Learning what a lipoate–protein ligase surface asks of a nanobody, one substitution at a time

The target is a lipoate–protein ligase from Chloroflexota, and the chain used here may be only one domain of it. Enzymes of this family attach lipoate to partner proteins.

Target sequence: MKTATLTRKIPGGKLVRLDLTYSDHIESAKITGDFFLHPEDTLEALVAVIQGTALPINPTALTAKLEQVLADNNAQLIGASPADLVAILQEALT

The binder is a nanobody, a single antibody domain that reaches its target mainly through three loops, CDR1, CDR2 and CDR3, held on a framework. Residues are numbered sequentially along each chain, not by an antibody scheme.

Starting binder sequence: QVQLQQSGGGLVQAGGSLRLSCAASGRTVSIRLIGWFRQAPGKEREFVGGIYGIDGSTTYADSVRGRFTISRDDAKATVYLQMNSLKPEDTAVYYCATTLFDEDDPDDDYPQIWGQGTQVTVSS

Every structure and every verdict on binding below is computed; none comes from an experiment.

In the starting model, the nanobody sits across neighbouring strands of the target. Binder Leu33 (CDR1), Phe37 (framework) and Ala97 (CDR3) gather around target Phe36, with Leu33 also reaching target Phe35. Binder Phe101 (CDR3) lies against target Leu15, Arg17, Thr32 and Gly33. Around this greasy core are polar contacts: binder Arg32 pairs with target Asp34, binder Ser57 hydrogen-bonds to target Lys14, and binder Trp114 hydrogen-bonds to target Glu40. Binder Tyr52 (CDR2) rests on target Lys14 and Asp34.

Each step below changes the working design, meaning the best one so far. Try answering each question before reading on.

1. Q: Does Tyr52→Ala + Asp55→Ser + Gln112→Leu, two substitutions in CDR2 and one in CDR3, turn this binder into a better or a worse one?
A: A worse binder, by prediction, so the starting design remains the working design. Before the change, Tyr52 covers target Lys14 and Asp34, Asp55 lightly touches target Gly12 and Lys14, and Gln112 lies on target Phe36 and Glu40 while hydrogen-bonding to the backbone of target Leu37. The variant's pose is too uncertain to read new contacts. Alanine's small side chain probably leaves Lys14 and Asp34 less covered, but the three effects cannot be separated.

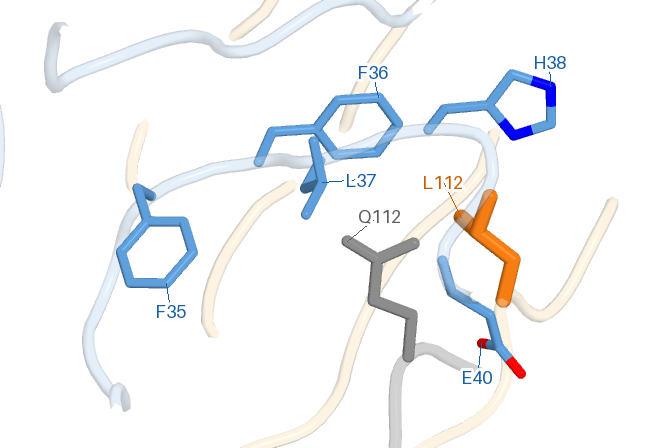
Gln112→Leu in close-up, with the old side chain in gray, the new one in orange and target residues Phe35, Phe36, Leu37, His38 and Glu40 in blue. The close-ups each come from a single predicted structure, whose polar contacts are dashed; the text follows the consensus of the predictions, so the two can differ.

2. Q: What is the binding consequence of Tyr52→Trp + Thr99→Ser + Gln112→Ile, which touches CDR2 once and CDR3 twice?
A: Reduced binding is predicted, and the working design is unchanged. In it, Tyr52 rests on target Lys14 and Asp34, Thr99 packs against target Phe36 and hydrogen-bonds to the backbone of target Phe35, and Gln112 holds the backbone of target Leu37. The model gives no dependable placement for the replacements. Serine is smaller than threonine and may cover Phe36 less well, though this combination alone cannot assign the blame.

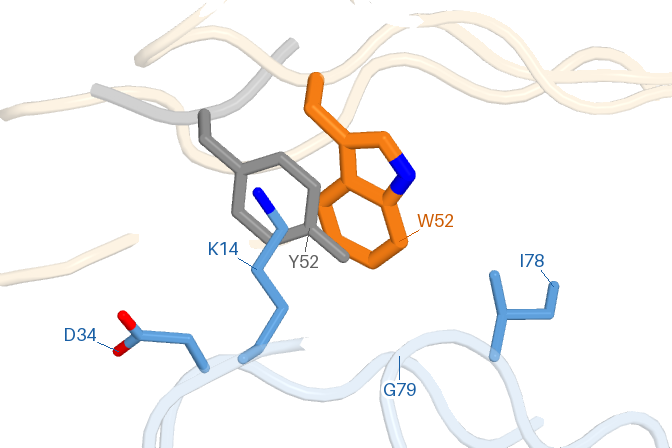
Tyr52→Trp in close-up, with target residues Lys14, Asp34, Ile78 and Gly79.

3. Q: Can Pro106→Phe, in CDR3, be ordered without worrying about losing binding?
A: Yes, binding is expected to hold steady, but with no gain the proline stays in the working design. Pro106 only grazes target Arg17 and Lys30. Phe106 reaches much more, settling on target Thr7, Leu15 and Arg17, and binder Glu103 now leans on Leu15 too. Meanwhile, binder Phe101 gives up its contact with target Thr32. The new aromatic surface may simply be offset by that loss.

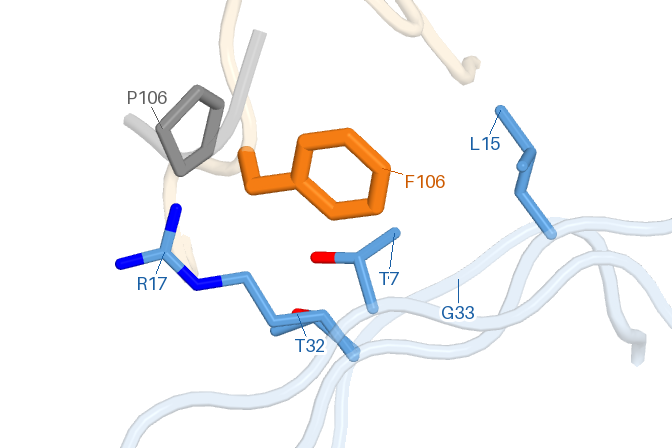
Pro106→Phe in close-up, the old binder laid onto the new pose, with target residues Thr7, Leu15, Arg17, Thr32 and Gly33.

4. Q: How does Ser57→Arg + Phe101→Val + Pro106→Tyr, one substitution in CDR2 and two in CDR3, rate as a modification to binding?
A: Harmful, most likely, according to the prediction; the working design stands. Ser57 had hydrogen-bonded to target Lys14, Phe101 had covered target Leu15, Arg17, Thr32 and Gly33, and Pro106 had made only light contact with Arg17 and Lys30. No trustworthy new pose emerges. Valine offers less surface than phenylalanine, and arginine brings a positive charge towards Lys14, so either could plausibly contribute.

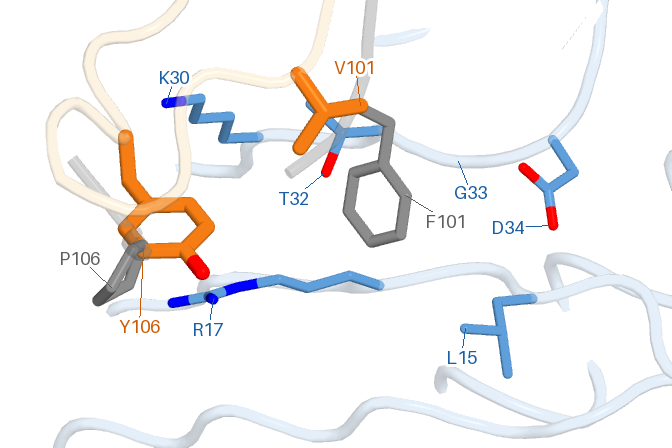
Phe101→Val and Pro106→Tyr in close-up, the variant laid onto the earlier design's pose, with target residues Leu15, Arg17, Lys30, Thr32, Gly33 and Asp34.

5. Q: What does Arg32→Ile + Leu33→Ile + Ser57→Leu, two substitutions in CDR1 and one in CDR2, do to the strength of the complex?
A: It weakens it, the model predicts, so nothing is carried forward. The working design has Arg32 in a salt bridge with target Asp34, Leu33 against target Phe35 and Phe36, and Ser57 hydrogen-bonded to target Lys14. The replacements cannot be placed with confidence. Uncharged isoleucine cannot form the salt bridge and leucine's side chain cannot hydrogen-bond to Lys14, which may be part of the cost.

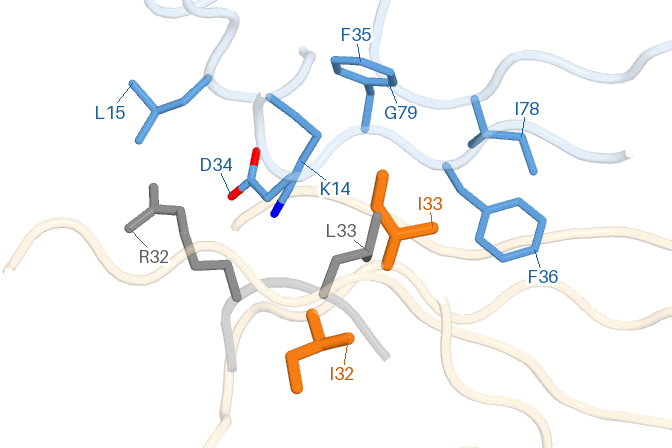
Leu33→Ile and Arg32→Ile in close-up, with target residues Lys14, Leu15, Asp34, Phe35, Phe36, Ile78 and Gly79.

6. Q: Is the binder better or worse for Tyr52→Trp, made alone in CDR2?
A: A better binder, by prediction, and Trp52 enters the working design. Where Tyr52 rests on target Lys14 and Asp34, Trp52 keeps both, adds target Ile78 and Gly79, and hydrogen-bonds to the backbone of Asp34. Elsewhere, the backbone of binder Asp108 gains a hydrogen bond to target Lys30. Tryptophan's larger aromatic surface probably explains the wider reach. Since it helps here, the loss in step 2 probably owes more to its companions, or to the combination.

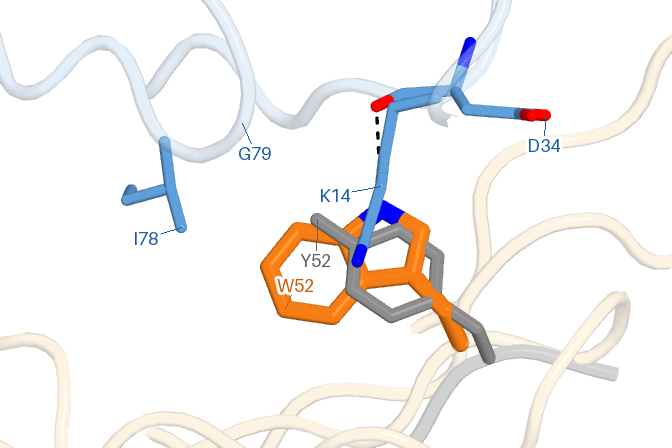
Tyr52→Trp in close-up, with target residues Lys14, Asp34, Ile78 and Gly79.

7. Q: Summed up, what does Trp52→Arg + Ala97→Tyr + Thr99→Trp, one substitution in CDR2 and two in CDR3, mean for binding to the target?
A: Strongly reduced binding is predicted, and the working design keeps all three original residues. Trp52 had been covering target Lys14, Asp34, Ile78 and Gly79, small Ala97 sat against target Phe36, and Thr99 hydrogen-bonded to the backbone of target Phe35. The variant has no reliable pose. Two much bulkier side chains beside Phe35 and Phe36 may be hard to accommodate, though arginine near Lys14 could also hurt.

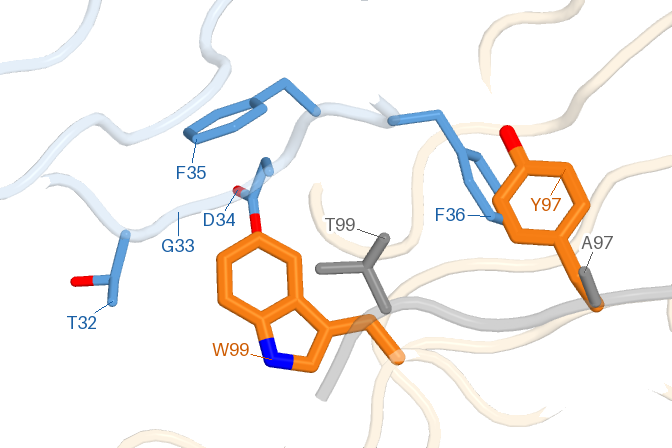
Thr99→Trp and Ala97→Tyr in close-up, the variant laid onto the earlier design's pose, with target residues Thr32, Gly33, Asp34, Phe35 and Phe36.

8. Q: Would ordering Ser30→Gly, in CDR1, put binding at risk?
A: Probably not; binding should hold steady, by prediction. It does not improve either, so Ser30 stays. Neither serine nor glycine makes a lasting contact with the target at this position. Removing a small side chain that the target does not meet would plausibly change little.

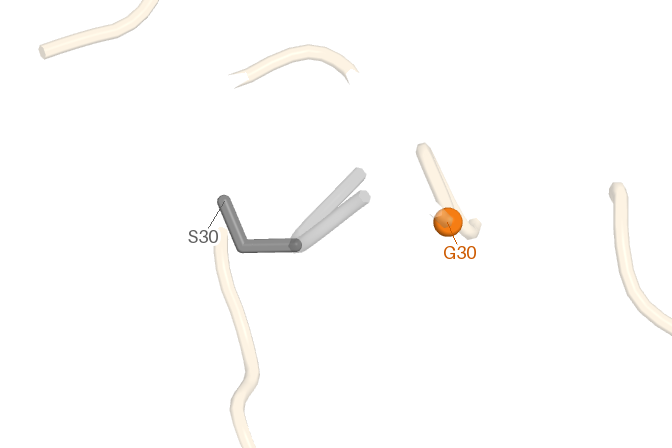
Ser30→Gly in close-up, the old binder laid onto the new pose, with no target residue close enough to be drawn.

9. Q: How would you rate Pro106→Ser, in CDR3, as a modification to binding?
A: Neutral, most likely, on the model's evidence, and the working design keeps Pro106. The proline packs against target Arg17, and its backbone hydrogen-bonds to target Lys30. Ser106 only brushes Arg17, and the Lys30 bond is gone. Contacts are lost without a matching predicted penalty, so these ones may contribute little to binding.

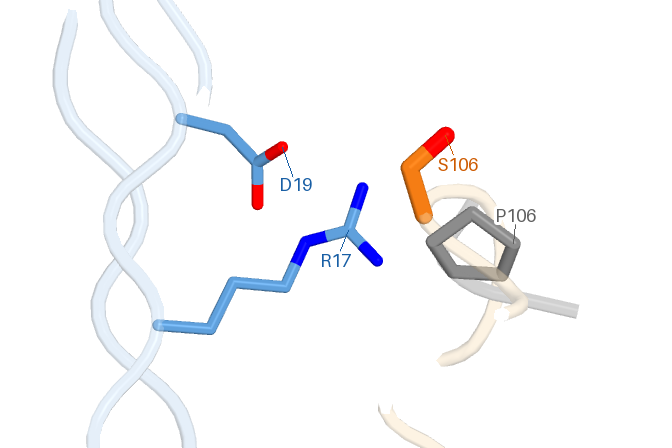
Pro106→Ser in close-up, with target residues Arg17 and Asp19.

10. Q: What does Ile34→Arg, in CDR1, do to the strength of the complex?
A: It strengthens it, according to the prediction, so Arg34 joins the working design. Its own contact hardly changes: isoleucine and arginine both touch target Phe36 only lightly. Nearby, binder Phe47 and Thr99 now pack against Phe36, while Thr99 loses its hydrogen bond to the backbone of target Phe35. Fuller coverage of Phe36 may help, but the contacts do not show why arginine would bring it about.

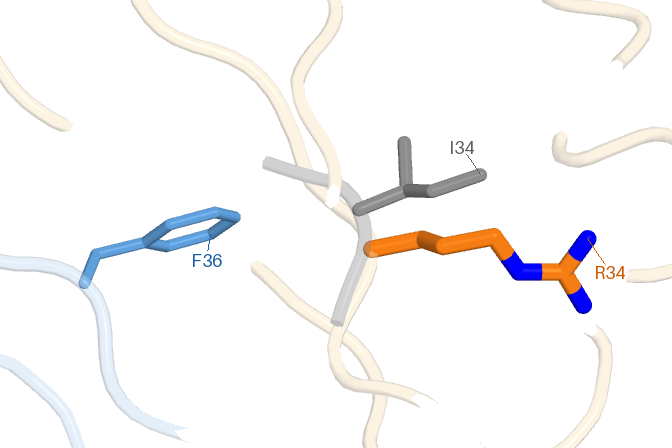
Ile34→Arg in close-up, with target residue Phe36.

11. Q: Does Thr99→Ser, now alone in CDR3, make for a better or a worse binder?
A: A worse binder, the model predicts, and Thr99 stays. In the working design it packs against target Phe36 and hydrogen-bonds to target Asp34. Ser99 hydrogen-bonds to the backbone of target Gly33 instead and no longer packs on Phe36. Serine keeps the hydroxyl but lacks threonine's methyl group, so lost nonpolar contact is a likely reason. The same substitution was also part of the losing combination in step 2.

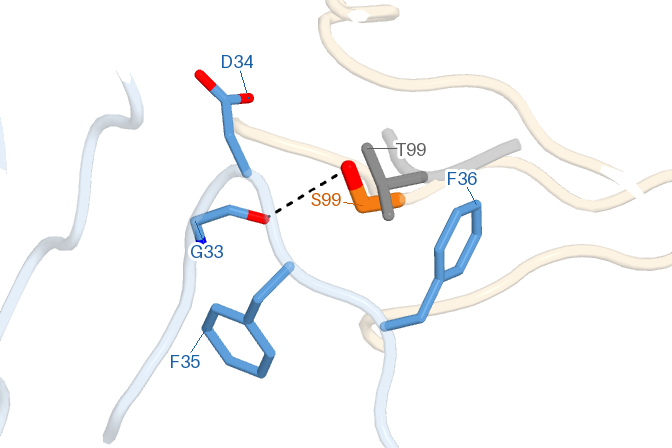
Thr99→Ser in close-up, with target residues Gly33, Asp34, Phe35 and Phe36.

12. Q: What follows for binding from Ile54→Gln + Phe101→Tyr + Tyr110→His, one substitution in CDR2 and two in CDR3?
A: Much reduced binding is predicted, so the working design is kept. Ile54's light touch on target Gly13 disappears with Gln54. Phe101 had covered target Arg17, Thr32 and Gly33, but Tyr101 holds only Arg17. His110 still packs on Thr32, as Tyr110 did. The reduced coverage at position 101 may matter, yet the visible losses look modest for so large a drop, and no single substitution can be blamed.

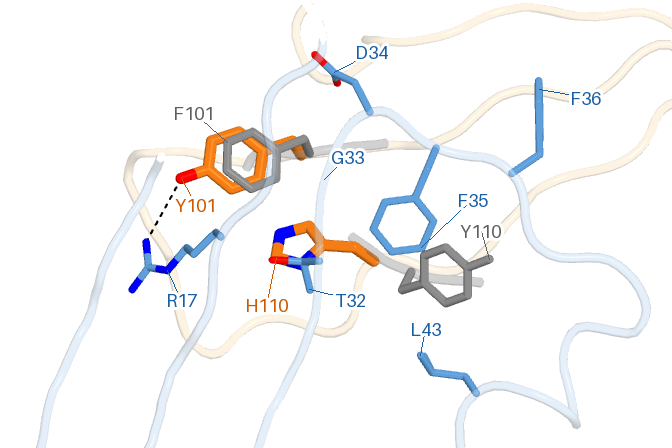
Phe101→Tyr and Tyr110→His in close-up, with target residues Arg17, Thr32, Gly33, Asp34, Phe35, Phe36 and Leu43.

13. Q: Could Asp107→Tyr + Pro111→Lys + Gln112→Ile, all in CDR3, be ordered without fear of losing binding?
A: Yes, binding should improve, by prediction, and all three enter the working design. Tyr107 grazes target Lys30 just as Asp107 did, and position 111 meets no target residue before or after. Ile112 keeps its packing on target Phe36 and Glu40 but gives up Gln112's hydrogen bonds to Glu40 and the backbone of target Leu37. Binder Tyr110 gains one to the backbone of target Phe35. Nonpolar isoleucine plausibly suits Phe36, but the gain belongs to the trio; Ile112 also appeared in step 2's losing set.

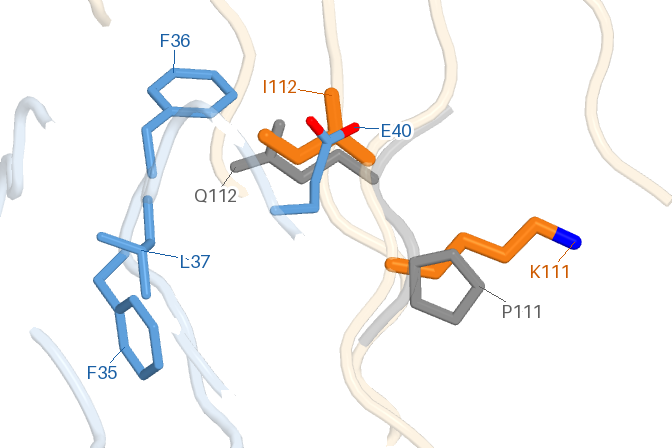
Gln112→Ile and Pro111→Lys in close-up, with target residues Phe35, Phe36, Leu37 and Glu40.

14. Q: How does Thr59→Phe, at the edge of CDR2, rate as a change to binding?
A: Harmful, most likely, in the model's view, so Thr59 remains. Threonine barely meets target Ile78, whereas Phe59 packs firmly on it. Binder Arg32 also gains contact with target Leu15 and a salt bridge with target Asp34. But Trp52 loses both its packing on Ile78 and its hydrogen bond to the Asp34 backbone. The bulky new ring probably competes with Trp52 for the same nonpolar spot.

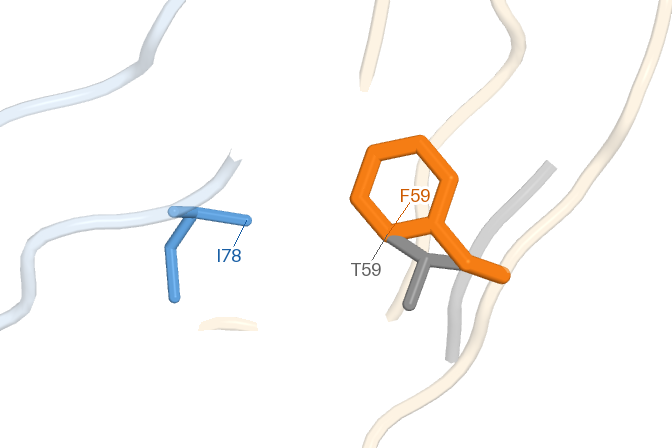
Thr59→Phe in close-up, with target residue Ile78.

15. Q: What does Asp109→Glu, in CDR3, do to the strength of the complex?
A: Nothing notable, the prediction says, and the working design keeps its aspartate. Asp109 forms a salt bridge with target Lys30; Glu109 only skims Lys30 and target Thr32. Both side chains are negatively charged, so some attraction to the lysine may survive the loss of the close pairing.

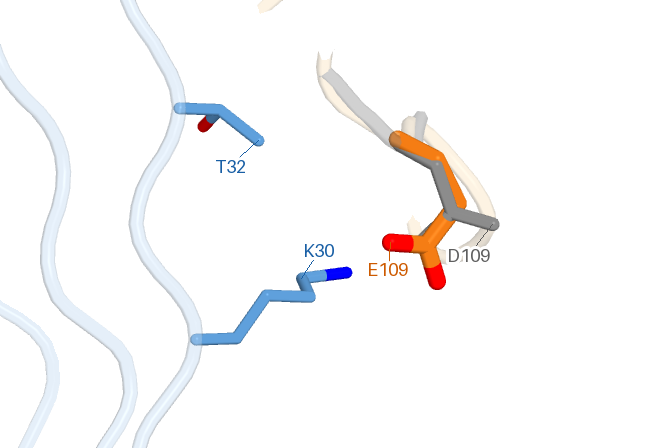
Asp109→Glu in close-up, with target residues Lys30 and Thr32.

16. Q: Is Thr98→Gly, in CDR3, a route to a better binder or a worse one?
A: Neither; binding is predicted to stay comparable, and Thr98 is retained. Threonine and glycine alike touch target Phe36 only faintly. Around them, the backbone of binder Asp105 gains a hydrogen bond to target Arg17, and binder Trp114 now packs on target Glu40. Those additions bring no predicted advantage, and the contacts do not say why.

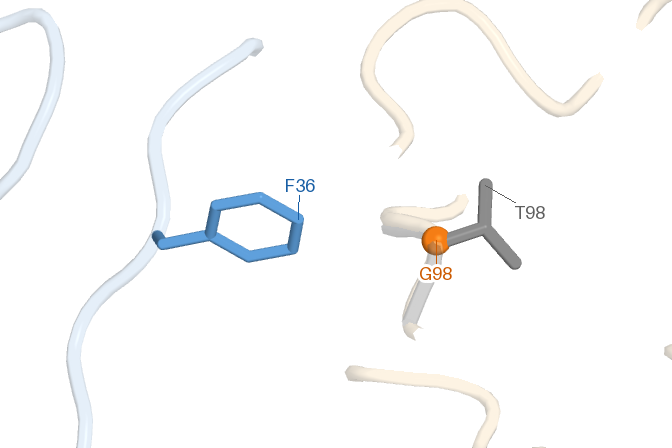
Thr98→Gly in close-up, with target residue Phe36.

17. Q: What is the consequence for binding of Leu33→Phe, in CDR1?
A: Severely reduced binding is predicted, and Leu33 stays in the working design. Leucine packs on both target Phe35 and Phe36; Phe33 keeps only Phe36. The disturbance spreads: binder Phe37 and Arg45 lose target His38, and Phe47 loses Phe36, while Ile112 gains His38. The larger ring probably does not fit this crowded spot without shifting its neighbours.

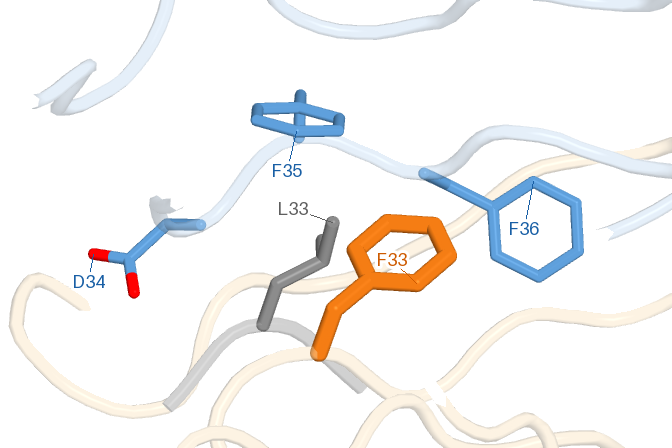
Leu33→Phe in close-up, with target residues Asp34, Phe35 and Phe36.

18. Q: Is Leu33→Asn + Trp52→Ile + Asp109→Glu, with one substitution in each CDR, safe to order if binding must be kept?
A: No, binding likely drops, by prediction, so none is adopted. Asn33 looks well connected, packing on target Asp34, Phe35 and Phe36 and hydrogen-bonding to the Phe35 backbone, and binder Arg32 gains a salt bridge with Asp34. Ile52 keeps target Lys14 and Ile78 and adds Phe36, but loses Gly79 and the hydrogen bond to the Asp34 backbone. Binder Phe47 leaves Phe36, and Glu109 loses the salt bridge with target Lys30. Glu109 alone was neutral in step 15, so suspicion falls on the other two; isoleucine lacks tryptophan's aromatic surface.

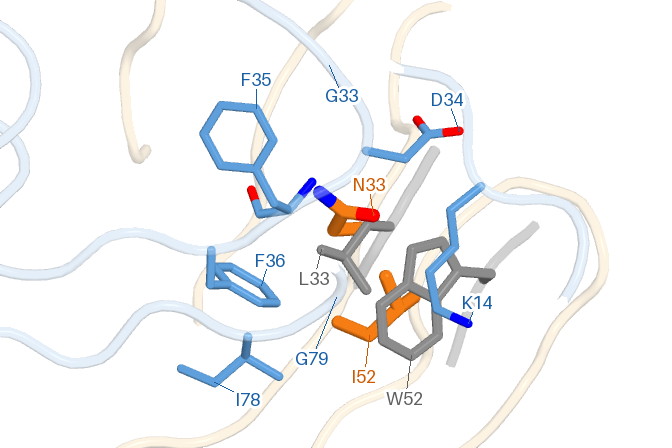
Trp52→Ile and Leu33→Asn in close-up, with target residues Lys14, Gly33, Asp34, Phe35, Phe36, Ile78 and Gly79.

19. Q: How should Leu33→Lys + Asp55→Asn + Phe101→Lys, again with one substitution in each CDR, be rated for its effect on binding?
A: Very harmful, most likely, the model indicates, and the working design is unchanged. Lys33 does form a salt bridge with target Asp34 and keeps Phe36, but loses Phe35. Asn55 drops a light touch on target Gly12 and Gly13. Lys101 meets nothing, abandoning target Leu15, Arg17, Thr32 and Gly33. Binder Phe47 and Ala97 also leave Phe36, although Trp52 reaches it. Charged lysine is probably a poor stand-in for phenylalanine on this surface, though the three effects remain entangled.

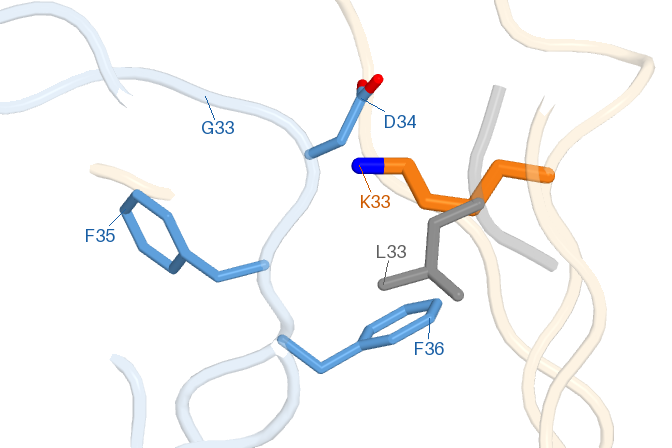
Leu33→Lys in close-up, with target residues Gly33, Asp34, Phe35 and Phe36.

The best design overall is therefore the one from step 13, carrying Tyr52→Trp, Ile34→Arg, Asp107→Tyr, Pro111→Lys and Gln112→Ile. It is predicted to bind far better than the start, and its modelled interface is confident.

Final binder sequence: QVQLQQSGGGLVQAGGSLRLSCAASGRTVSIRLRGWFRQAPGKEREFVGGIWGIDGSTTYADSVRGRFTISRDDAKATVYLQMNSLKPEDTAVYYCATTLFDEDDPYDDYKIIWGQGTQVTVSS

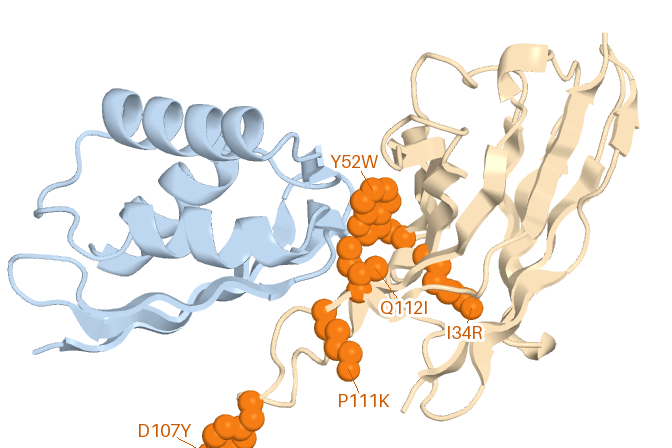
The whole final complex, with the target in pale blue, the binder in pale orange and the side chains that differ from the start as orange spheres.

What does this target want from a binder? The predictions favor a nonpolar centre on target Phe35 and Phe36. Binder position 33 should stay leucine: phenylalanine alone is predicted to cost a great deal, and isoleucine, asparagine and lysine all appear in losing combinations. Position 99 favors threonine over serine, and small Ala97 is worth keeping beside Phe36.

At position 52, the predictions favor a broad aromatic side chain, with tryptophan ahead of tyrosine, to cover target Lys14, Ile78 and Gly79. Leave it room: a bulky ring at position 59 is predicted to hurt. At position 101, phenylalanine covers target Leu15, Arg17, Thr32 and Gly33; valine, tyrosine and lysine were tried only in losing combinations, so the case for it is suggestive, not isolated.

Around the rim, a negative charge at position 109 suits target Lys30, and aspartate and glutamate are predicted to serve about equally. Trp114 and Arg45, never varied here, hold target His38, and Trp114 also bonds to Glu40. Isoleucine at 112 is favored alongside Tyr107 and Lys111, but its own share is unknown. Arg34 is favored without a clear contact to explain it. Positions 30, 98 and 106 tolerate the single changes tried.

The broadest caution is against judging a substitution by its new contacts alone. Phe59 and Lys33 both gain plausible partners in designs predicted to be weaker, so check what the neighbours lose as well.